# Design review of a minibinder against UPF0310 protein KSX_51260

The surface that the binder covered on the bacterial UPF0310 protein KSX_51260 consisted of a short helix and nearby loops, where aromatic side chains lay among mostly basic ones. All structures and binding outcomes described here were computed, and none was measured.

Target sequence: MTEIRFWIGVVSHEHVQRGVELGIAQFNHGKRAPAARMRQGDWLIYYSPRTSYPSGAPLQAFTAIGQITSETPYQVTLPDGFQPFRHNVHYLPCRPVPIQEVLEELAFLPDKRYWGARFRFGHLAVSRTDFQRIARAMGVNVSSGKEDASEALSFRTSK

Starting binder, 77 residues: SRKEREAEAFIKILDKIEKSKELDEDEKNYLASEILLYVIENIDVNLDGIDFFTLPGMTEKEIRKLKEALRKYLASQ

This is the structural model for those sequences.
Amino acid sequence: MTEIRFWIGVVSHEHVQRGVELGIAQFNHGKRAPAARMRQGDWLIYYSPRTSYPSGAPLQAFTAIGQITSETPYQVTLPDGFQPFRHNVHYLPCRPVPIQEVLEELAFLPDKRYWGARFRFGHLAVSRTDFQRIARAMGVNVSSGKEDASEALSFRTSK
Amino acid sequence: SRKEREAEAFIKILDKIEKSKELDEDEKNYLASEILLYVIENIDVNLDGIDFFTLPGMTEKEIRKLKEALRKYLASQ
């Protein structure tokens, strides 16, 4: 019972930096559904189309990577009454990667003209292979239990 | 053709989404984004004039641009 899933969250760089400082993640303005789909041990990469929301400069880069540490999502109440759903995340040191450096290799973005359209959902599942390609470019080795297996092959758990 | 009927239907649906007083901005953006993905994958519309750098969802301006692209597709058939 250890099916680890791999997620892309779409968040401005400014909010990614806040999430990394606090060790948390929230998506689609704090909506329940994306947080509820993630489980402890899942992997997360942030894609940041812009430096800030909604009108910051274009960035178009993968900007953070981490692993979900909370068992279930939880809801908080902020002083202004906003009640986002969150997970806790262990973020890893990484290099930001402009998407153009990996775009041609990513199967979850099959249309190379209009690749940005998929990110408009704000939170999406991706394959282990696509996730690992991005993570490697970011300087992070993502393995489901064996580092040497990750280096030698496109890693897949047998069965 | 089926693609032409779908394009016509999506223009009407996008118009209803745009004008809805019952959908909030997140709901409008999500629904329009589903239509956008379908169009990209199935209708082969020219979308070169649309800016895909925005954060999640589609703005009202982007919804109008998608409608315009669908109309141009229909006119070229």

In the starting model, the binder's second helix lay across A117, R118 and F121 of the target helix. The binder loop that followed ran past target Y114, R50 and R120 before leading into the third helix. Each round made one mutation in the template, meaning the best design up to that point.

Round 1. The mutation was I to H at position 40, in the second helix, where isoleucine rested against target D111 and Y114. Binding was predicted to be impaired, and the starting design remained the template. The variant could not be placed on the target with confidence, so its contacts were unknown. A polar imidazole was probably a poor substitute for an aliphatic group beside the tyrosine ring.

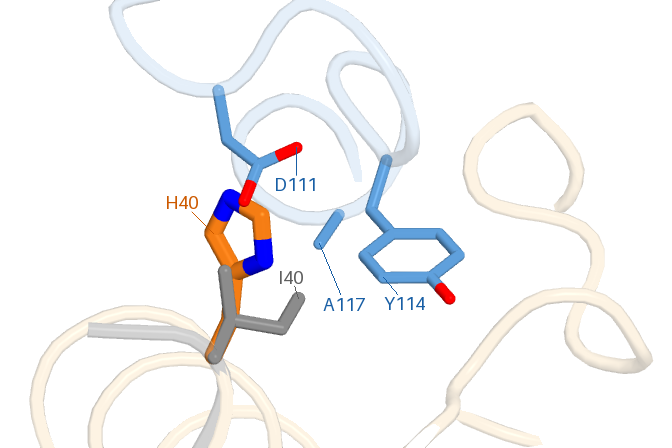
I to H at position 40, overlaid on the template pose, with the old side chain gray, the new one orange and target D111, Y114 and A117 blue. Dashes in these pictures mark polar contacts in a single prediction; some don't hold up in repeat predictions, and the text doesn't count them.

Round 2. F to Q at position 53 replaced a loop residue that only grazed target P49, R50 and Q60. The variant performed far worse than the template in the prediction and was dropped. No reliable pose emerged. Such light contacts did not explain so large a loss, although the ring may have helped to shape the binder loop.

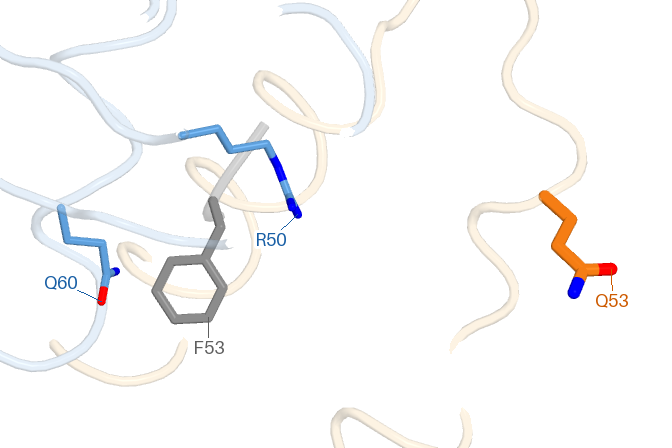
F to Q at position 53, overlaid on the template pose beside target R50 and Q60.

Round 3. L to F at position 55 enlarged a loop side chain that lay against target Y53. Predicted affinity was essentially unchanged, and leucine stayed. Phenylalanine reached target S12, P49, R50, S52, Y53 and P54, and its backbone hydrogen-bonded to target R120, while binder D48 lost a backbone hydrogen bond to target Y114. The gain at one end of the loop may have been offset at the other.

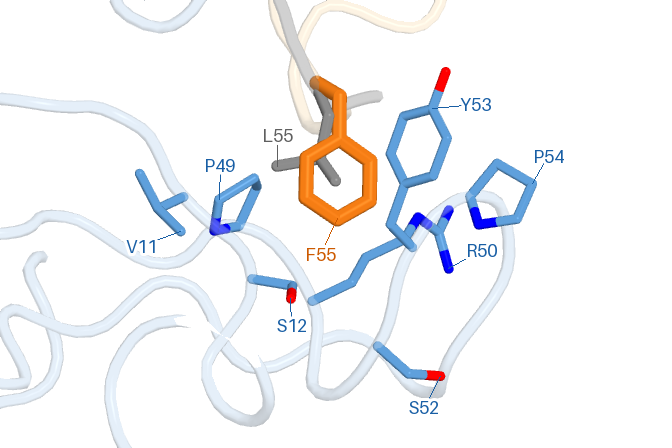
L to F at position 55, among target V11, S12, P49, R50, S52, Y53 and P54.

Round 4. E to D at position 34 shortened an acidic side chain of the second helix that touched target F121. The complex was expected to be about as stable as before, and the mutation was not kept. Aspartate still met F121. Binder N29 gained a hydrogen bond to the backbone of target R120, and binder P56 lost contact with target V10. The F121 contact apparently did not require the longer side chain.

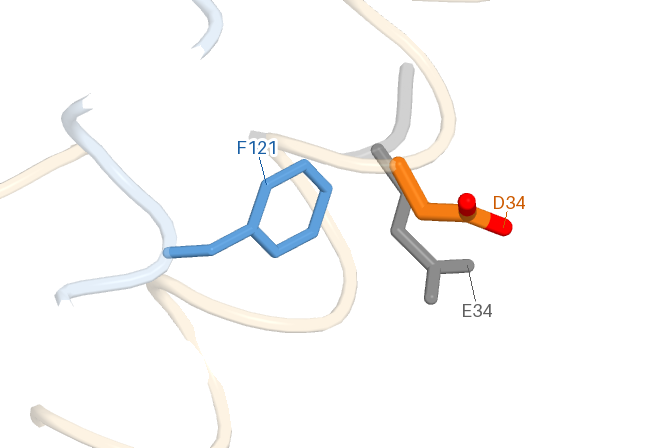
E to D at position 34, next to target F121.

Round 5. T to D at position 54 put a charge in the loop where threonine had brushed target P49, R50 and R120. Modelled binding remained comparable, so the template stood. Aspartate formed a salt bridge with R50, and the backbones of binder residues 54 and 55 hydrogen-bonded to R120. These polar contacts may have done little more than repay the cost of displacing water.

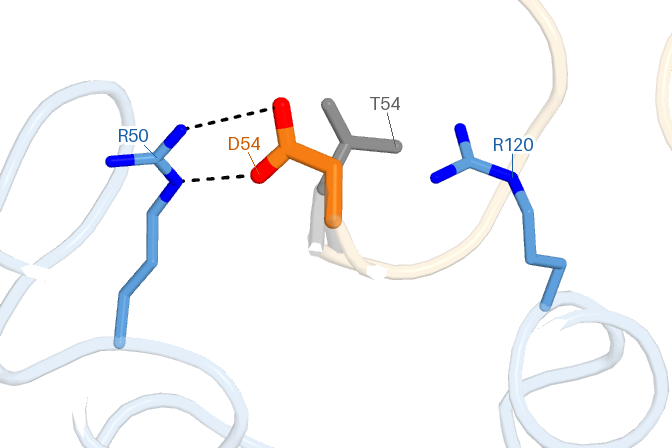
T to D at position 54, with target R50 and R120.

Round 6. The binder was changed by P to R at position 56, where the loop proline sat against target V10, R120 and G122. What followed was a predicted enhancement of binding, and the variant became the template. Arginine lay against target P54 instead. Binder L55 gained contact with target V11, and binder N29 hydrogen-bonded to the R120 backbone. Backbone hydrogen bonds from binder D48 to target Y114 and from binder G57 to target R120 were lost. Removing the rigid proline plausibly let the loop resettle, so the benefit need not have come from the charge.

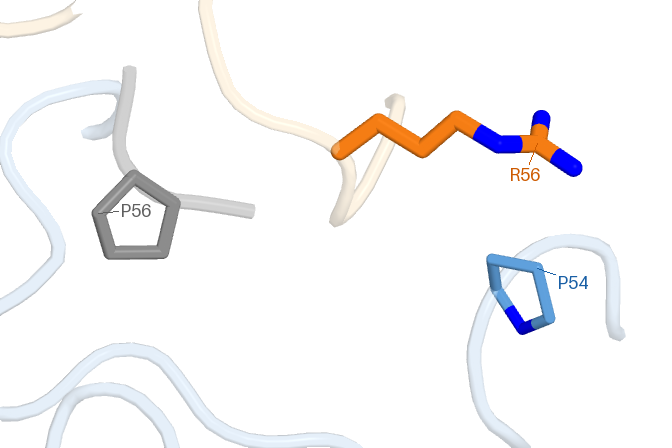
P to R at position 56, near target P54, with the old binder overlaid on the new pose.

Round 7. E to K at position 34 reversed the charge of the helix residue adjoining target F121. Binding was predicted to be preserved, and the template kept its glutamate. Lysine touched the same ring, and no other contact changed. As with aspartate, this suggested that the contact itself was fairly indifferent to side-chain identity.

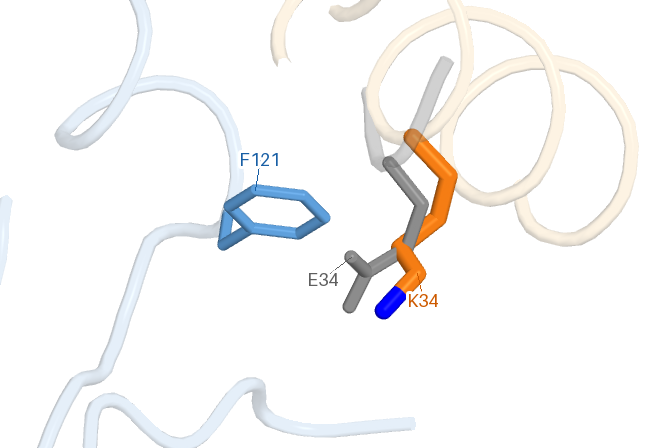
E to K at position 34, next to target F121.

Round 8. The mutation was E to F at position 62, in the third helix. Glutamate had formed a salt bridge with target R120 in the starting design but hardly reached it in this template. The variant performed far better in the prediction and became the template, carrying R56 with it. Phenylalanine packed against R120, which also gained hydrogen bonds from binder N29, S33 and the F52 backbone. Binder E41 lost its salt bridge with target R118, and binder D51 and F53 lost backbone hydrogen bonds to target R120 and R50, respectively. Aromatic rings pair well with the flat, charged end of arginine, and this one probably held R120 where its polar partners could reach it.

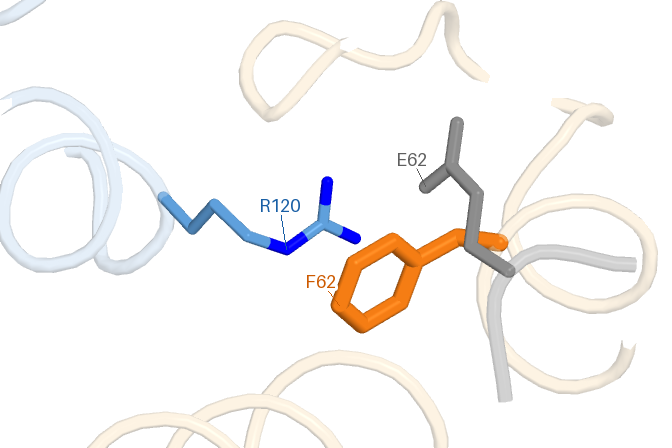
E to F at position 62, with target R120.

Round 9. F to R at position 52 replaced a loop residue that nestled against target Y114, G116, A117 and R120 and hydrogen-bonded to R120 through its backbone. Predicted affinity was reduced, and phenylalanine was retained. Arginine found no lasting partner. Binder R56 gained a hydrogen bond to the R120 backbone, but binder D51 lost its salt bridge with target R50, and binder F53 left target P49. A cation likely suited neither the nonpolar patch nor its basic surroundings.

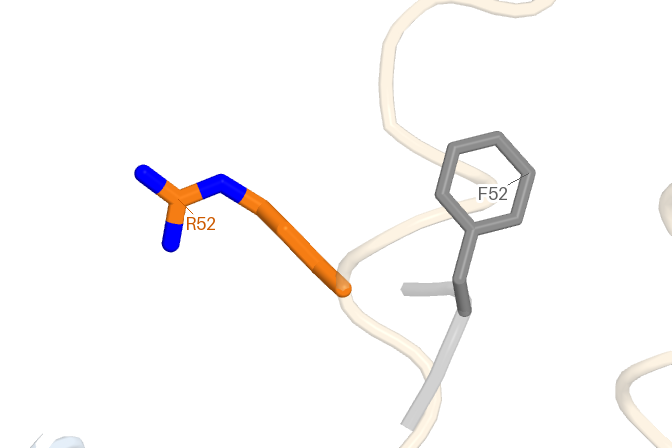
F to R at position 52, with the old binder overlaid on the new pose and no target residue near enough to draw.

Round 10. E to K at position 34 was made in the template that now held F62, where glutamate still touched target F121. The complex was expected to be more stable, and K34 was carried forward. Lysine kept the F121 contact, binder E41 regained its salt bridge with target R118, and binder R56 lost a contact with target H29. The restored bridge might explain the difference from round 7, when that bridge had been intact and there was nothing to recover.

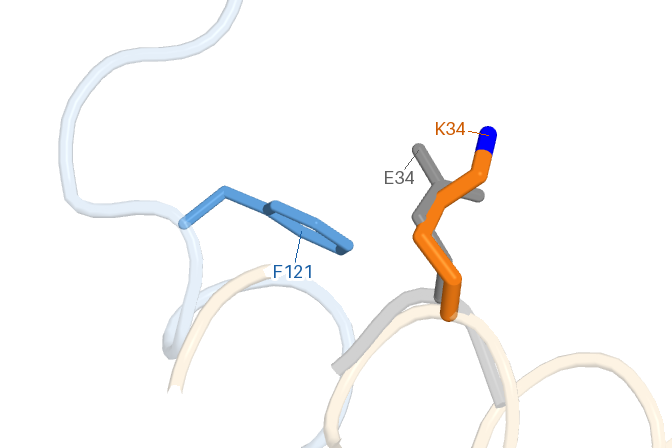
E to K at position 34, shown against target F121.

Round 11. L to K at position 37 altered a residue of the second helix that was seated against target A117, R118 and F121. Binding was predicted to be severely impaired, and the mutation was discarded. The variant had no dependable pose. Lysine would probably have buried a charge at a largely nonpolar contact, close to the like charge of R118.

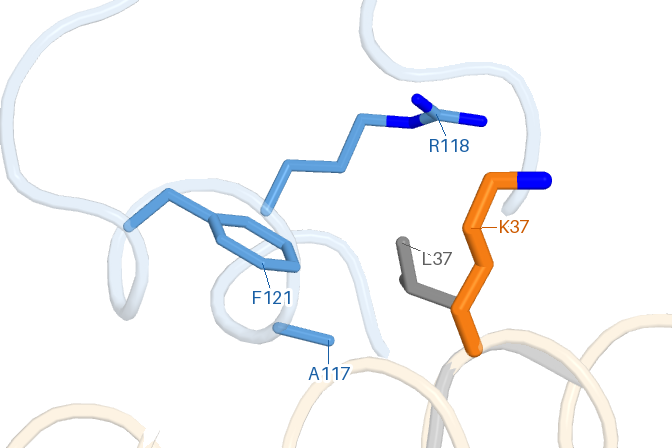
L to K at position 37, overlaid on the template pose with target A117, R118 and F121.

Round 12. T to E at position 54 changed a loop threonine that by then only skimmed target Y53. The variant performed worse than the template in the prediction and was set aside. Glutamate formed a salt bridge with target R50, while binder F53 lost its packing against that arginine, possibly the more valuable contact. Neither acid tried at this position had helped, although both made the bridge.

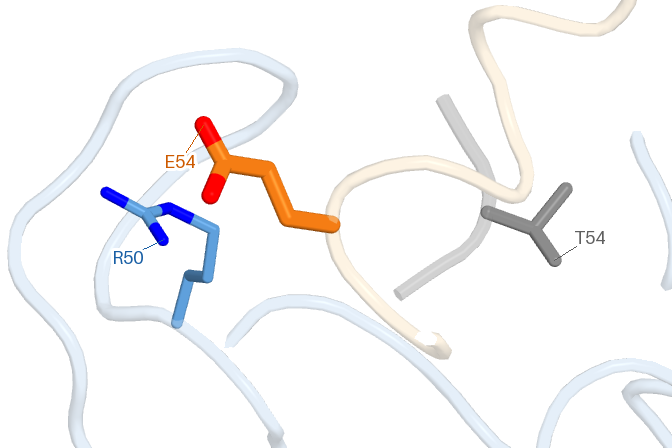
T to E at position 54, near target R50, with the old binder overlaid on the new pose.

Round 13. L to K at position 47 replaced a loop leucine that held target Y114 through both side-chain packing and a backbone hydrogen bond. Computed affinity was sharply reduced, and the template was unchanged. The placement of the variant was too uncertain to assign contacts. The tyrosine presumably needed a hydrophobic partner, and nearby target R113 may also have repelled the lysine.

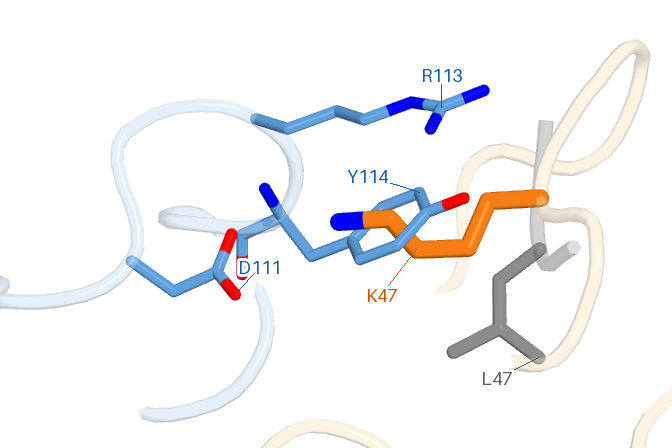
L to K at position 47, overlaid on the template pose with target D111, R113 and Y114.

Round 14. F to D at position 62 exchanged the ring lying against target R120 for a short acid. A large impairment of predicted binding followed, and F62 stayed. Aspartate did form a salt bridge with R120. Binder D51 and F53 regained their backbone hydrogen bonds to target R120 and R50, and F53 reached target Q60. However, the hydrogen bonds from binder N29, S33 and F52 to R120 all disappeared. This near reversal of round 8 suggested that the arrangement around the ring was worth more than a charge pair.

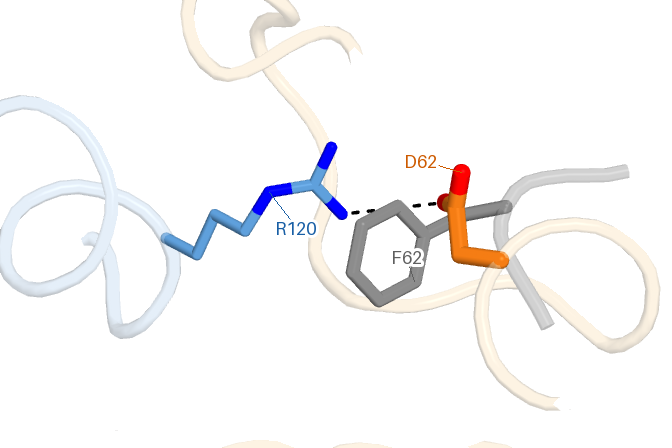
F to D at position 62, with target R120.

Round 15. L to I at position 47 moved the branch point of the loop side chain that leaned on target Y114. Binding was predicted to be impaired, so leucine was kept. Isoleucine preserved both the packing and the backbone hydrogen bond, and the contacts therefore offered no explanation. Branching closer to the backbone may have fitted this loop less comfortably.

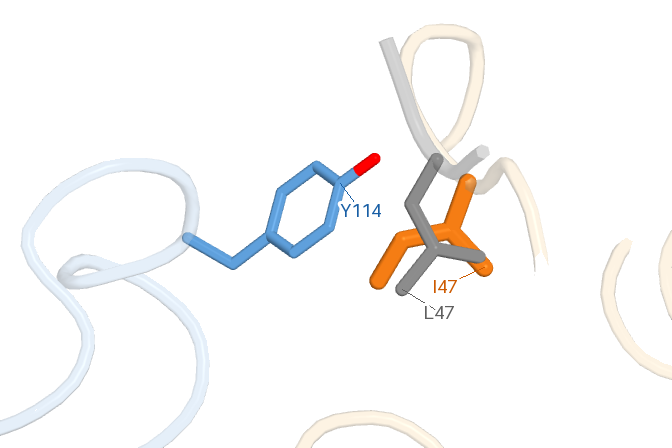
L to I at position 47, beside target Y114.

Round 16. F to A at position 62 cut the third helix's partner for target R120 down to a methyl group. The variant was computed to perform far worse than the template and was dropped. Alanine scarcely reached R120, and binder F52 came away from target Y114, G116 and A117, although binder F53 picked up target F119. Since a neutral replacement also fared badly, the loss in round 14 probably owed much to the missing ring.

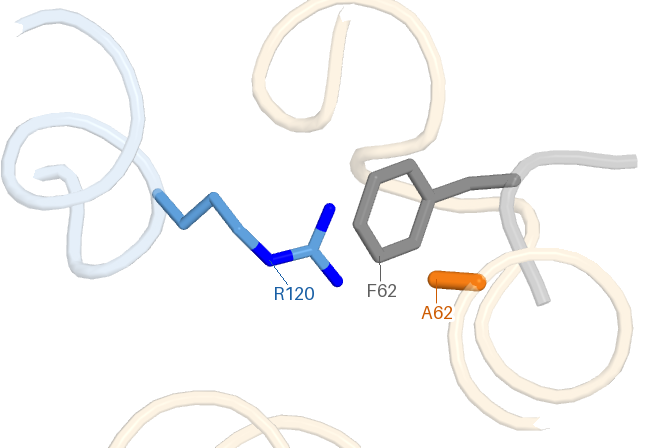
F to A at position 62, with target R120.

Round 17. S to E at position 33 replaced a serine of the second helix that hydrogen-bonded to target R120 and lay against target F121. Predicted affinity fell steeply, and serine was retained. No trustworthy pose was obtained. Although glutamate could in principle pair with arginine, the space beside these two residues was probably too tight for it.

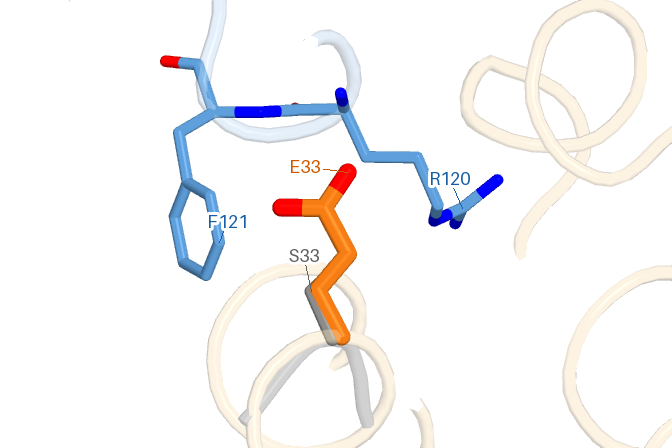
S to E at position 33, overlaid on the template pose with target R120 and F121.

Round 18. V to Y at position 45 enlarged a loop residue that made only glancing contact with target Y114. The complex was expected to be much less stable, and the template stood. The variant could not be positioned reliably, and valine's marginal contact did not account for that. The bulky ring may have disturbed the binder's own loop.

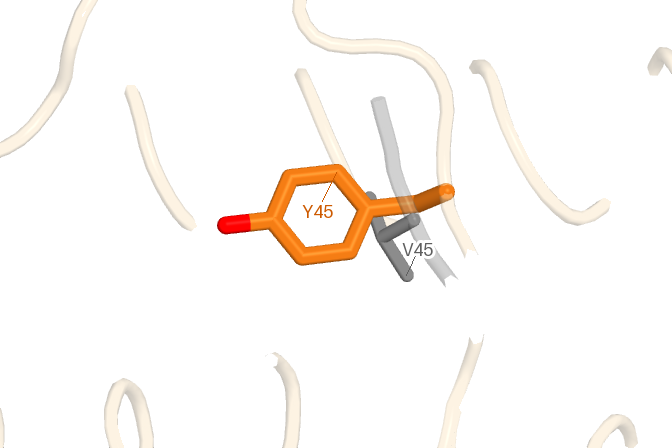
V to Y at position 45, overlaid on the template pose, with no target residue near enough to draw.

Round 19. L to A at position 36 trimmed a side chain of the second helix that covered target A117. Modelled binding deteriorated, and the mutation was not adopted. Alanine made no persistent contact, and binder S33 lost its hydrogen bond to target R120, while binder F53 gained contact with target Q60. Leucine's bulk likely both filled the space over A117 and supported the neighboring polar contact.

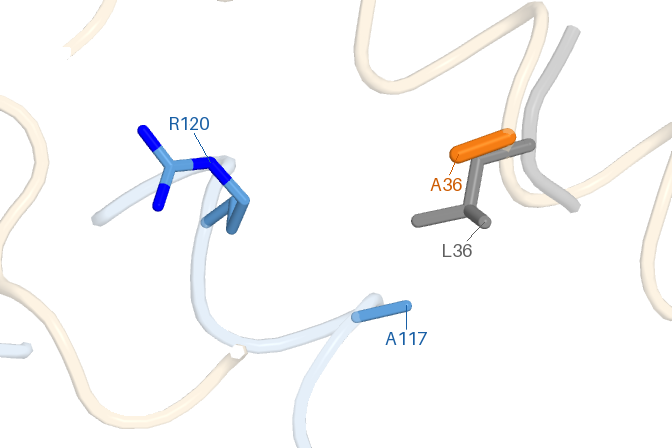
L to A at position 36, with target A117 and R120.

The best design overall was the template from round 10, which combined P to R at position 56, E to F at position 62 and E to K at position 34. It was predicted to bind far better than the starting design, and its interface was modelled with confidence.

Final binder: SRKEREAEAFIKILDKIEKSKELDEDEKNYLASKILLYVIENIDVNLDGIDFFTLRGMTEKFIRKLKEALRKYLASQ

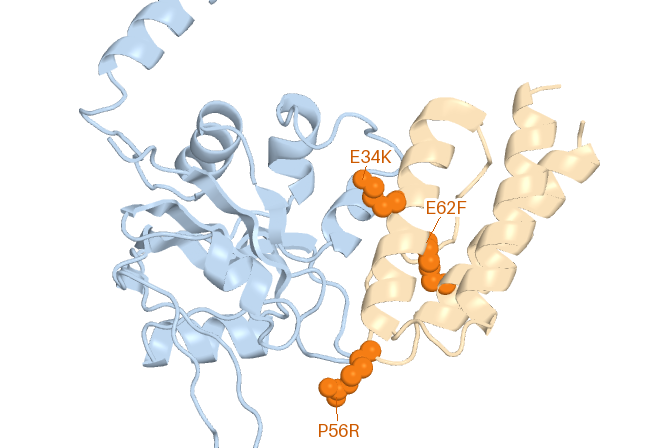
The whole final complex, with the target pale blue, the binder pale orange and the side chains that differ from the start as orange spheres.

The predictions favored a binder that covered target Y114, A117 and F121 with hydrophobic side chains. These were L36, L37 and I40 on the second helix and L47 and F52 in the loop, with leucine preferred even to isoleucine at position 47. At target R120, they favored an aromatic ring at binder position 62, together with hydrogen bonds from N29, the small S33 and the F52 backbone. Binder V45 and F53 were also worth keeping, despite their light contacts when tested. Arginine did better than proline at position 56, whereas lysine at position 34 helped only once F62 was present.

Around this core, binder D26, E41, D48 and D51 formed salt bridges with target K31, R118, R113 and R50, respectively, although none was tested by mutation. Adding acids to face this basic surface brought no predicted gain at position 54 and large losses at positions 33 and 62. The predictions also argued against polar or charged replacements at positions 37, 40, 47, 52 and 53, against a bulky ring at 45, and against shrinking the side chains at 36 and 62.